# Antibody edits against a clostridial acyl carrier protein

The surface this antibody Fv covered on the acyl carrier protein from Clostridia was largely helical and acidic, with exposed leucine, valine and methionine side chains among the carboxylates. All structures and outcomes here came from computational prediction, and none was measured in an assay.

Target sequence: MNMITKDVQKIVADLLAVDIEEVTLSARLIEDLNADSLDAVELAMSLEEHFEITVEDDEIERMNSVSDIVETIKRHRPDLEA

Starting design: VH: EVQLLESGGGLVQPGGSLRLSCAASGFTVKKSASMWVRQAPGKGLEWVSGILGEGLIKVYADSVKGRFTISRDNSKNTLYLQMNSLRAEDTAVYYCAYYLFDPKTLTRNAIWGQGTMVTVSS VL: DIQMTQSPSTLSASVGDRVTITCRASQSIGNGLAWYQQKPGKAPKLLIYKASILPSGVPSRFSGSGSGTEFTLTISSLQPDDFATYYCQQYNMPHTFGQGTKVEIK

The predicted pose of the binder on its target:
């Protein structure tokens, strides 16, 4: 498991107050992890802080699963892929 | 010090328009969720409209859709509510609010203005 | 729109009482619920978010529980500062409020 995936899973679990075991790559933020409308924005802010990136509004709208988040981070920080 | 200051309220006739402003100071409004909430005299709170992200995601209560427009100028740290086709039932104190989020501690808080009164009457 | 229904509408209590206020959603909202306190002439103050989390500075006598459609705000030992009106709010757009519960001195 690469560092992007591990870090994303931890941020999602901490923000949504769910067990890390529930935060699989296929897990959907709303349907599986019960994210609310504020969680999407706050998640984006947490990812920006951690990865030192800027997440645009249209990217926030496309982050529907944990894997979507990981792909967004990889696009912004290809230097972090192992 | 974190503060919100509403302005633009007043007396207006039915069918008229008002523009409310909410100036934020002491924090940066980038991506903070922001909203307008109103309270008619002696009544409860009613959510009116909100903005998520950098301002592209805007949502309205059914009671104001098509009449009210929310906007935010991030360079001025100011939230706006343009109210058109006003009706007597729009009479209320209008509050602006922001949800503040600390991405380091993953904690949420909220800040509210003290409100501006809008009266829609003949 | 998701309707939020609070009960009771008014509650009379004495200092030291345990106070319980309930909020019911017309459909499941997960844990996307907040509680606010409002005193006359003042703006609301956030007490609880995500159904059960207290923001910094909120006294520990306040607690929240519930998920799905049924939620509870509890004040374990009512203090003089707690006489106020309480509102629940859900965060699945649009962000609707309950109609309020006024806690009055007995």
């Amino acid at each position: 498991m690469n560092m992007i995936t591990k870090d994303v899973q931890k941020i999602v679990a901490d923000l949504l107050a769910v067990d890390i075991e529930e935060v699989t790559l296929s897990a959907r933020l709303i349907e599986d992890l019960n994210a609310d409308s504020l969680d999407a924005v706050e998640l984006a802010m947490s990812l920006e802080e951690h990865f030192e990136i800027t997440v645009e509004d249209d990217e926030i709208e496309r982050m529907n699963s944990v894997s979507d988040i990981v792909e967004t981070i990889k696009r912004h920080r290809p230097d972090l892929e192992a | 010090e974190v503060q919100l200051l509403e302005s633009g309220g007043g007396l207006v006739q039915p069918g008229g328009s008002l523009r409310l402003s909410c100036a934020a100071s002491g924090f940066t409004v980038k991506k903070s969720a922001s909203m307008w909430v109103r309270q008619a005299p002696g009544k409860g709170l009613e959510w009116v409209s909100g903005i998520l992200g950098e301002g592209l995601i805007k949502v309205y209560a059914d009671s104001v859709k098509g009449r009210f427009t929310i906007s935010r100028d991030n360079s001025k740290n100011t939230l706006y509510l343009q109210m058109n086709s006003l009706r007597a039932e729009d009479t209320a104190v209008y509050y602006c609010a922001y949800y503040l989020f600390d991405p380091k501690t993953l904690t949420r808080n909220a800040i509210w203005g003290q409100g501006t009164m809008v009266t829609v009457s003949s | 729109d998701i309707q939020m229904t609070q009960s009771p509408s008014t509650l009379s209590a004495s200092v030291g009482d345990r106070v319980t206020i309930t909020c019911r959603a017309s459909q499941s909202i997960g844990n996307g619920l907040a509680w606010y306190q409002q005193k006359p002439g003042k703006a609301p103050k956030l007490l609880i978010y995500k159904a059960s989390i207290l923001p910094s500075g909120v006294p520990s006598r306040f607690s929240g529980s519930g998920s799905g459609t049924e939620f509870t705000l509890t004040i374990s030992s009512l203090q003089p500062d707690d006489f106020a009106t309480y509102y629940c709010q859900q965060y699945n757009m649009p962000h609707t409020f309950g109609q309020g519960t006024k806690v009055e001195i007995k």

Residues are numbered sequentially along each chain. Binder residues are marked VH or VL, and unmarked residues belong to the target. Each variant was built on and compared with the reference, the best design up to that point.

## VH Gln103 and VH Lys108

Introducing glutamine in place of VH Pro103 and lysine in place of VH Arg108 brought a decline in predicted binding. In CDR-H3, the arginine had formed salt bridges with Asp36, Asp39 and Glu42 and packed on Leu38. Lysine lost Asp36 and Leu38, perhaps because its small amine spans less than a guanidinium group. The glutamine kept Glu49 and added Met45, while VL His95 lost its hydrogen bond to Ser37. Neither edit was kept.

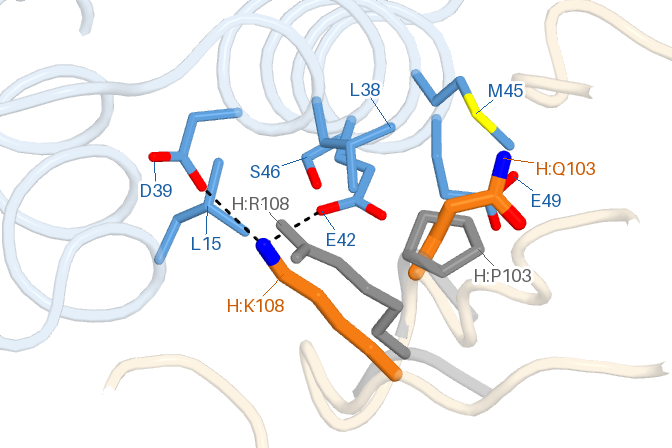
VH Gln103 and VH Lys108 (orange) replace the old side chains (gray) near target Asp39, Glu42, Met45 and Glu49 (blue). These views use one predicted model apiece and draw its polar contacts as dashes; the text counts only contacts that most of the models share.

## VH Phe52 and VH Pro54

With phenylalanine in place of VH Leu52 and proline in place of VH Glu54, the modelled binder held the target more firmly. The CDR-H2 glutamate had sat close to the like charge of Glu56. Proline gave up a backbone hydrogen bond to Asp57 but packed on Val41, Asp57 and Ile60, and VH position 52 moved its contact from Val41 to Leu38. Relieved repulsion and better packing may both have helped. This variant became the reference.

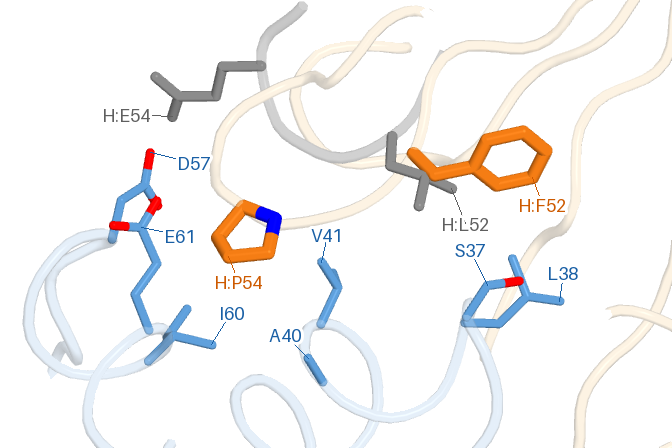
VH Phe52 and VH Pro54 near Leu38, Val41, Asp57 and Ile60, with the old binder laid onto the new pose.

## VH Lys108 and VL Val50

Lysine in place of VH Arg108, with valine in place of VL Lys50, greatly weakened predicted binding. No reliable pose emerged. VL Lys50, in CDR-L2, had shared Asp36 and Asp39 with the arginine, so altering both probably left that acidic cluster poorly matched. The reference stood.

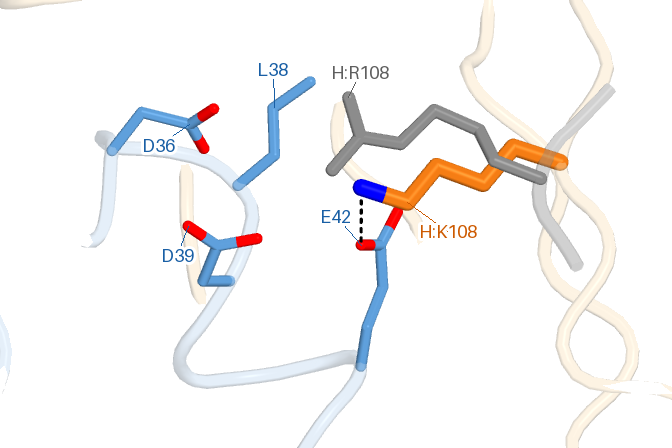
VH Lys108 beside Asp36, Leu38, Asp39 and Glu42.

## VH Val101 and VL Val93

Valine in place of both VH Phe101 and VL Met93 severely compromised computed affinity. The complex could not be placed with confidence. The CDR-H3 phenylalanine had lain against Leu15, Glu42 and Met45, whereas the methionine only grazed Ser37, making loss of the ring the likelier cause. Both edits were dropped.

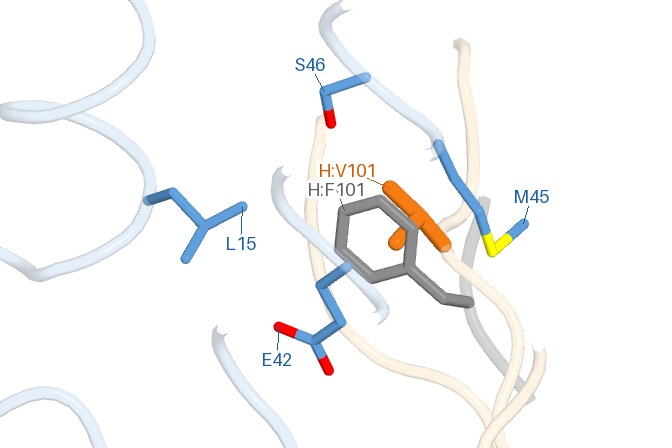
VH Val101 near Leu15, Glu42, Met45 and Ser46.

## VH Tyr108 and VL Met50

Predicted engagement waned sharply with tyrosine in place of VH Arg108 and methionine in place of VL Lys50. The pose was uncertain. Neither neutral side chain could reproduce the salt bridges to the cluster around Asp39, which probably explained the loss. Neither was retained.

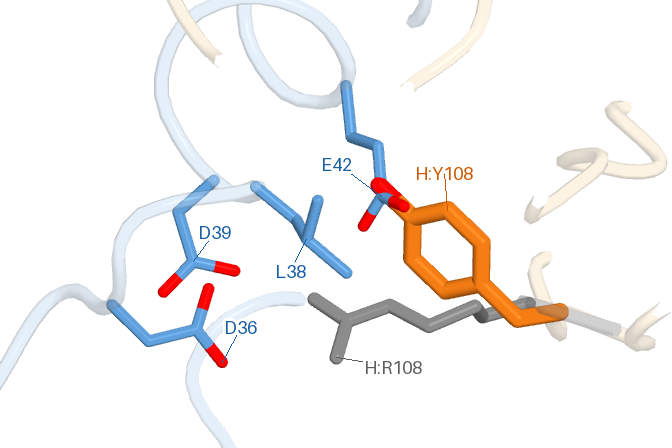
VH Tyr108 near Asp36, Asp39 and Glu42, with the variant laid onto the earlier pose.

## VH Met31 and VH Gly101

With methionine in place of VH Lys31 and glycine in place of VH Phe101, expected affinity fell steeply. No dependable arrangement was found. The CDR-H1 lysine had only brushed Val41, Glu48, Val55 and Asp57, so stripping away the ring that covered Leu15 and Met45 plausibly mattered more. The reference was unchanged.

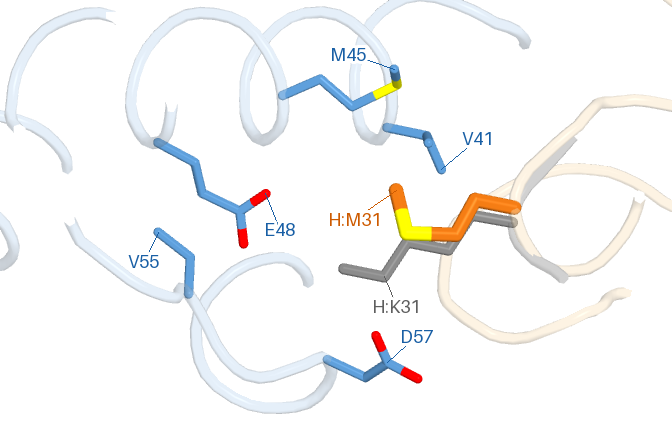
VH Met31 near Val41, Glu48, Val55 and Asp57, with the variant laid onto the earlier pose.

## VH Phe54 and VH His104

Introducing phenylalanine in place of VH Pro54 and histidine in place of VH Lys104 gave a large decline in predicted binding. The phenylalanine kept the proline's partners and added Ala44, and the histidine gained a hydrogen bond to Glu49. Elsewhere, VH Leu106 left Ser46 and VL Asn31 lost its hydrogen bond to the Leu16 backbone. These contacts did not readily explain so large a loss. The variant was discarded.

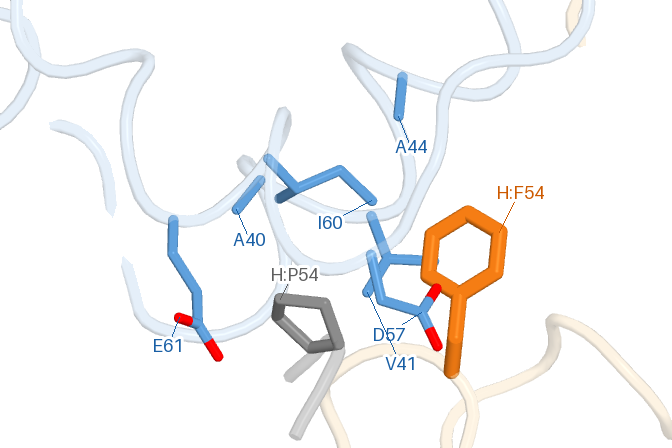
VH Phe54 among Val41, Ala44, Asp57 and Ile60.

## VH Ser103 and VL Tyr31

With serine in place of VH Pro103 and tyrosine in place of VL Asn31, the modelled binder held the target about as firmly. Serine traded packing on Met45 and Glu49 for a hydrogen bond to Glu49. Tyrosine made the opposite trade, losing the bond to the Leu16 backbone and resting on Asn34. The exchanges may have balanced, and the reference stayed.

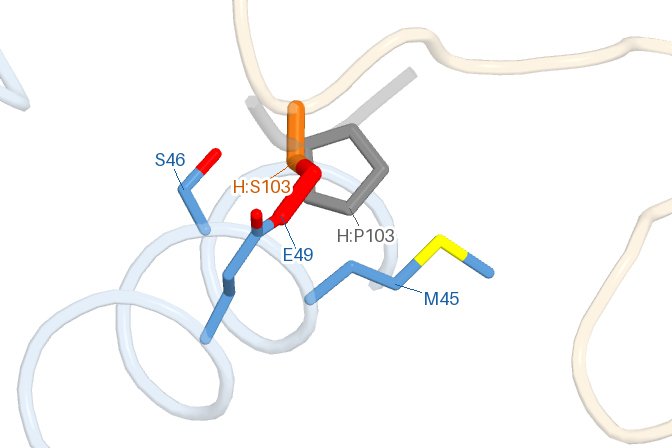
VH Ser103 near Met45, Ser46 and Glu49.

## VH Phe99 and VH Lys101

Phenylalanine in place of VH Tyr99, with lysine in place of VH Phe101, markedly weakened predicted binding. VH position 99 still packed on Leu38, but the lysine retained only Leu15, and VH Pro103 and VH Lys104 came away from Glu49. Even on this acidic protein, a positive charge seemed a poor substitute for a broad nonpolar ring. Both edits were set aside.

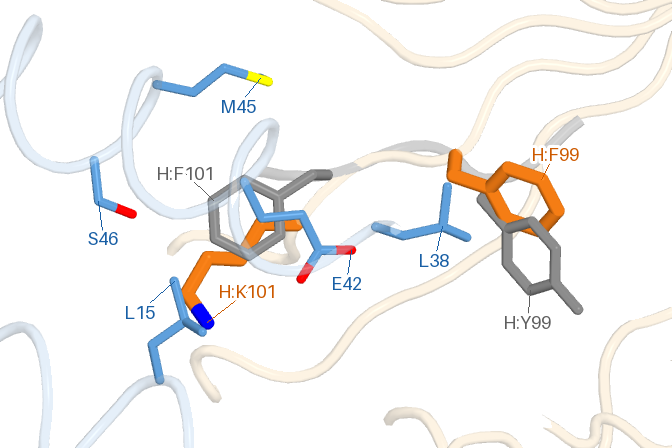
VH Phe99 and VH Lys101 near Leu15, Leu38, Glu42 and Met45.

## VH Met54 and VL Lys91

Methionine in place of VH Pro54 and lysine in place of VL Tyr91 together compromised computed affinity. Methionine touched the same residues as proline, though it would restrain the loop less. The CDR-L3 lysine packed on Asp36 without forming a salt bridge, and the backbone hydrogen bond to Ser37 disappeared. Either change could have been responsible, and neither was kept.

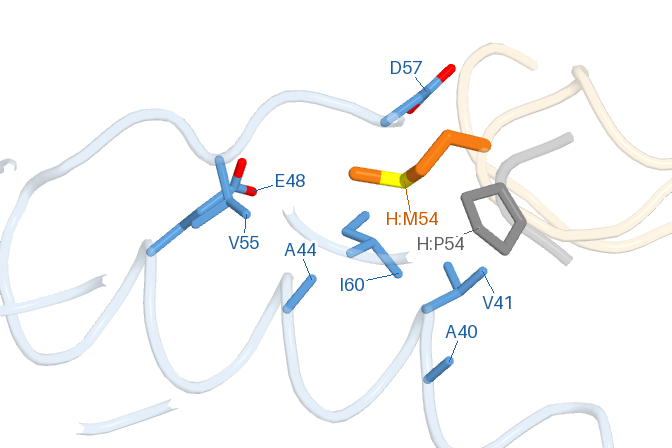
VH Met54 near Val41, Asp57 and Ile60.

## VH Ser53 and VH Arg99

Modelled engagement waned greatly with serine in place of VH Gly53 and arginine in place of VH Tyr99. Serine packed on Val41, which glycine had scarcely reached. Arginine still met Leu38 but brought a charge to that nonpolar side chain, a plausible cost. The contacts from VH Leu106 to Ser46 and from VL Asn31 to Leu16 also went. The reference remained.

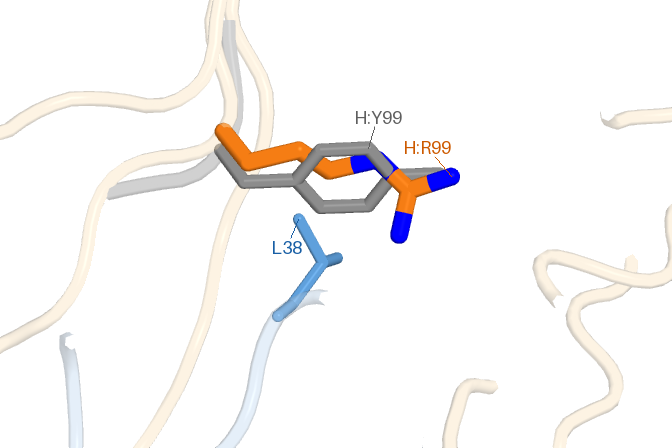
VH Arg99 against Leu38.

## VH Tyr106 and VL Leu53

With tyrosine in place of VH Leu106 and leucine in place of VL Ile53, predicted affinity stayed about where it was. The tyrosine extended contact from Ser46 to Ile11 and Asp14, and the leucine packed on Ala17 as isoleucine had. The extra coverage apparently added little, so neither edit went forward.

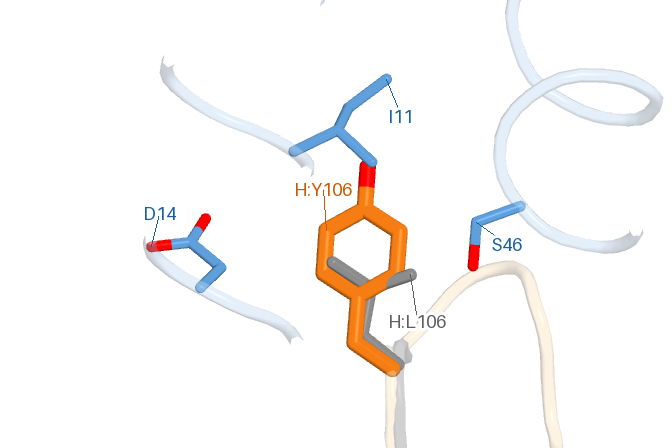
VH Tyr106 near Ile11, Asp14 and Ser46.

## VH Arg99 and VH Trp101

Introducing arginine in place of VH Tyr99 and tryptophan in place of VH Phe101 produced a steep decline in predicted binding. No trustworthy pose resulted. Tryptophan may have been too bulky for the site by Leu15 and Met45, but VH Arg99 had already accompanied a large loss, so the ring could not be judged alone. Both were dropped.

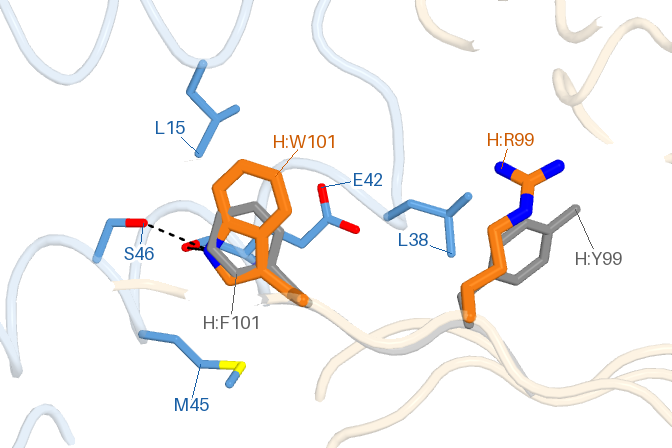
VH Arg99 and VH Trp101 near Leu15, Leu38, Glu42 and Met45.

## VH Met101 and VH Asn108

With methionine in place of VH Phe101 and asparagine in place of VH Arg108, the binder was predicted to hold the target far less firmly. Its position was unresolved. The edits removed both the flat ring over Leu15 and Met45 and the charge facing Asp36, Asp39 and Glu42, and either loss might have sufficed. The reference stood.

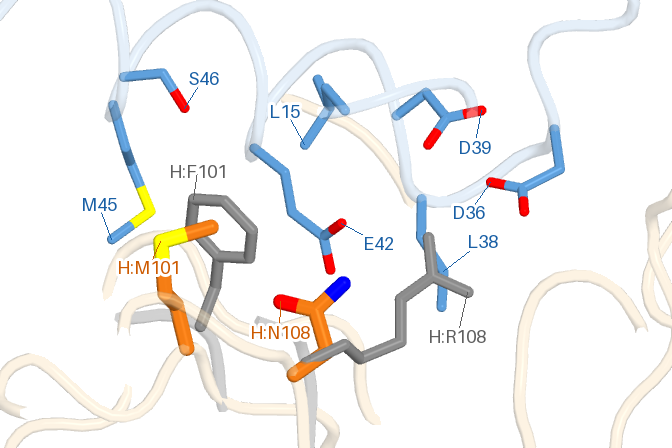
VH Met101 and VH Asn108 near Leu15, Asp39, Glu42 and Met45, with the variant laid onto the earlier pose.

## VH Arg31 and VL Asn32

Arginine in place of VH Lys31, with asparagine in place of VL Gly32, improved predicted binding. Where lysine had made only glancing contact, arginine formed salt bridges with Glu48 and Asp57, hydrogen-bonded to the Val55 backbone and packed on Val41. In CDR-L1, where glycine had lacked a steady partner, asparagine bonded to the Asn34 backbone and packed on Asp36. Both plausibly contributed, and this variant became the reference.

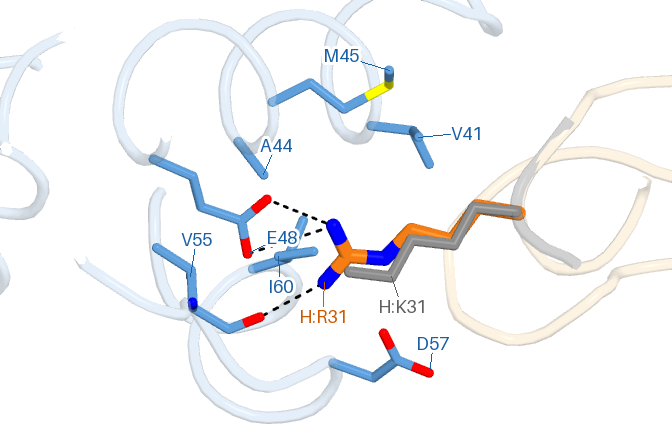
VH Arg31 among Val41, Glu48, Val55 and Asp57.

## VL Asp30 and VL Leu91

Aspartate in place of VL Gly30 and leucine in place of VL Tyr91 largely spared computed affinity. The aspartate settled against Asn34, VL position 91 switched from Asp36 to Leu38, and VL His95 gained a hydrogen bond to Ser37. The tyrosine ring thus appeared dispensable, but the pair offered no gain and was not kept.

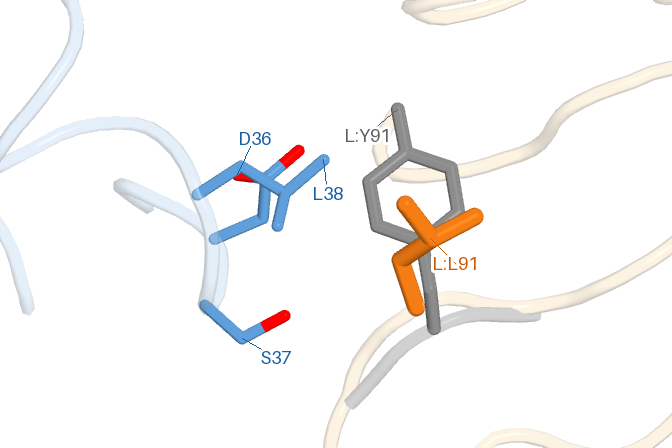
VL Leu91 near Asp36, Ser37 and Leu38.

## VH Ser30 and VL Val29

Predicted engagement persisted essentially unchanged with serine in place of VH Lys30 and valine in place of VL Ile29. Neither original residue had touched the target consistently. Serine did not either, and valine merely skimmed Asn34, in keeping with peripheral roles. The reference stayed.

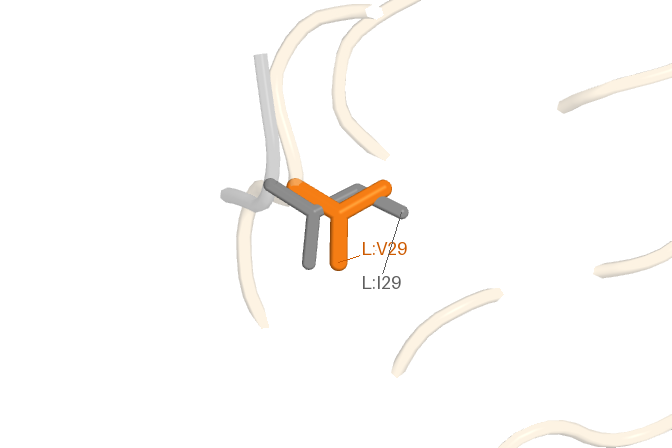
VL Val29, with no target residue close enough to be drawn.

## VH Glu106 and VL Asn91

With glutamate in place of VH Leu106 and asparagine in place of VL Tyr91, expected affinity rose. The asparagine kept Asp36 and gained backbone hydrogen bonds with Ser37, while VL His95 also bonded to Ser37 and VH Arg108 added packing on Glu42. The glutamate lost Ser46 and sat near the like charge of Asp14, and VH Lys104 left Glu49. The Ser37 bonds were the likelier source of the gain, although the edits were never separated. Both were kept.

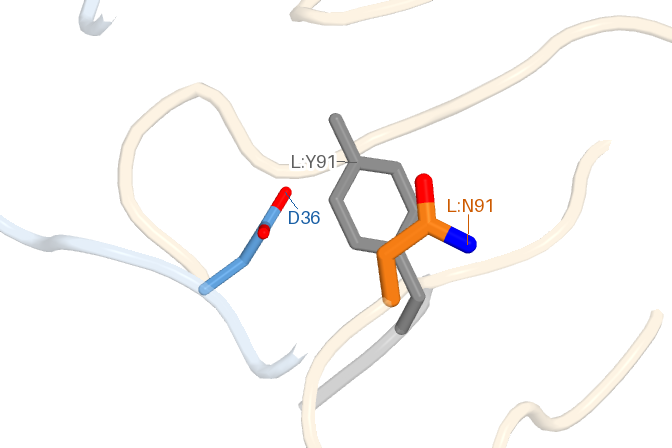
VL Asn91 beside Asp36.

## The final design and what the target wanted

That last variant was the best overall, with a confidently modelled interface and far stronger predicted binding than the start. It carried VH Arg31, VH Phe52, VH Pro54, VH Glu106, VL Asn32 and VL Asn91.

Final design: VH: EVQLLESGGGLVQPGGSLRLSCAASGFTVKRSASMWVRQAPGKGLEWVSGIFGPGLIKVYADSVKGRFTISRDNSKNTLYLQMNSLRAEDTAVYYCAYYLFDPKTETRNAIWGQGTMVTVSS VL: DIQMTQSPSTLSASVGDRVTITCRASQSIGNNLAWYQQKPGKAPKLLIYKASILPSGVPSRFSGSGSGTEFTLTISSLQPDDFATYYCQQNNMPHTFGQGTKVEIK

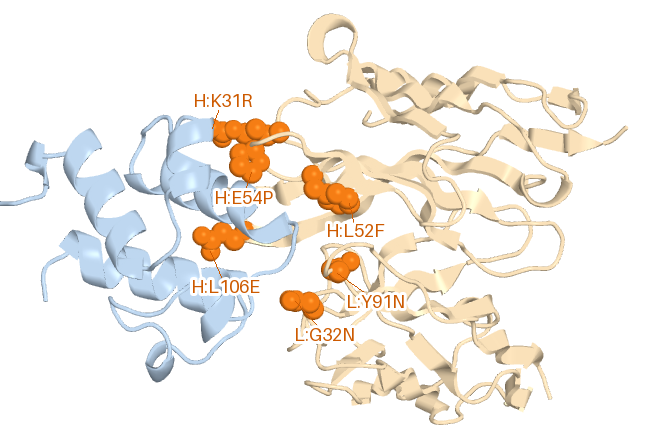
The final complex, with the target pale blue, the binder pale orange and the side chains changed from the start as orange spheres.

The predictions favored positive charges placed directly against acidic groups: VH Arg108 and VL Lys50 at the cluster of Asp36, Asp39 and Glu42, and VH Arg31 between Glu48 and Asp57. Between these, they favored aromatic rings, with VH Phe101 on Leu15 and Met45, and VH Phe52 and VH Tyr99 on Leu38. Compact VH Pro54 suited the surface by Asp57 and Ile60, and small polar side chains at VL positions 32 and 91 suited the loop from Asn34 to Ser37. VH positions 30, 103 and 106 appeared more tolerant.

Because edits came in pairs, these preferences remain inferences. The predictions argued against replacing VH Phe101 or VH Arg108, even with chemically similar residues, and against neutralizing VL Lys50, enlarging VH Pro54, or putting positive charge on the nonpolar patches at VH positions 99 and 101.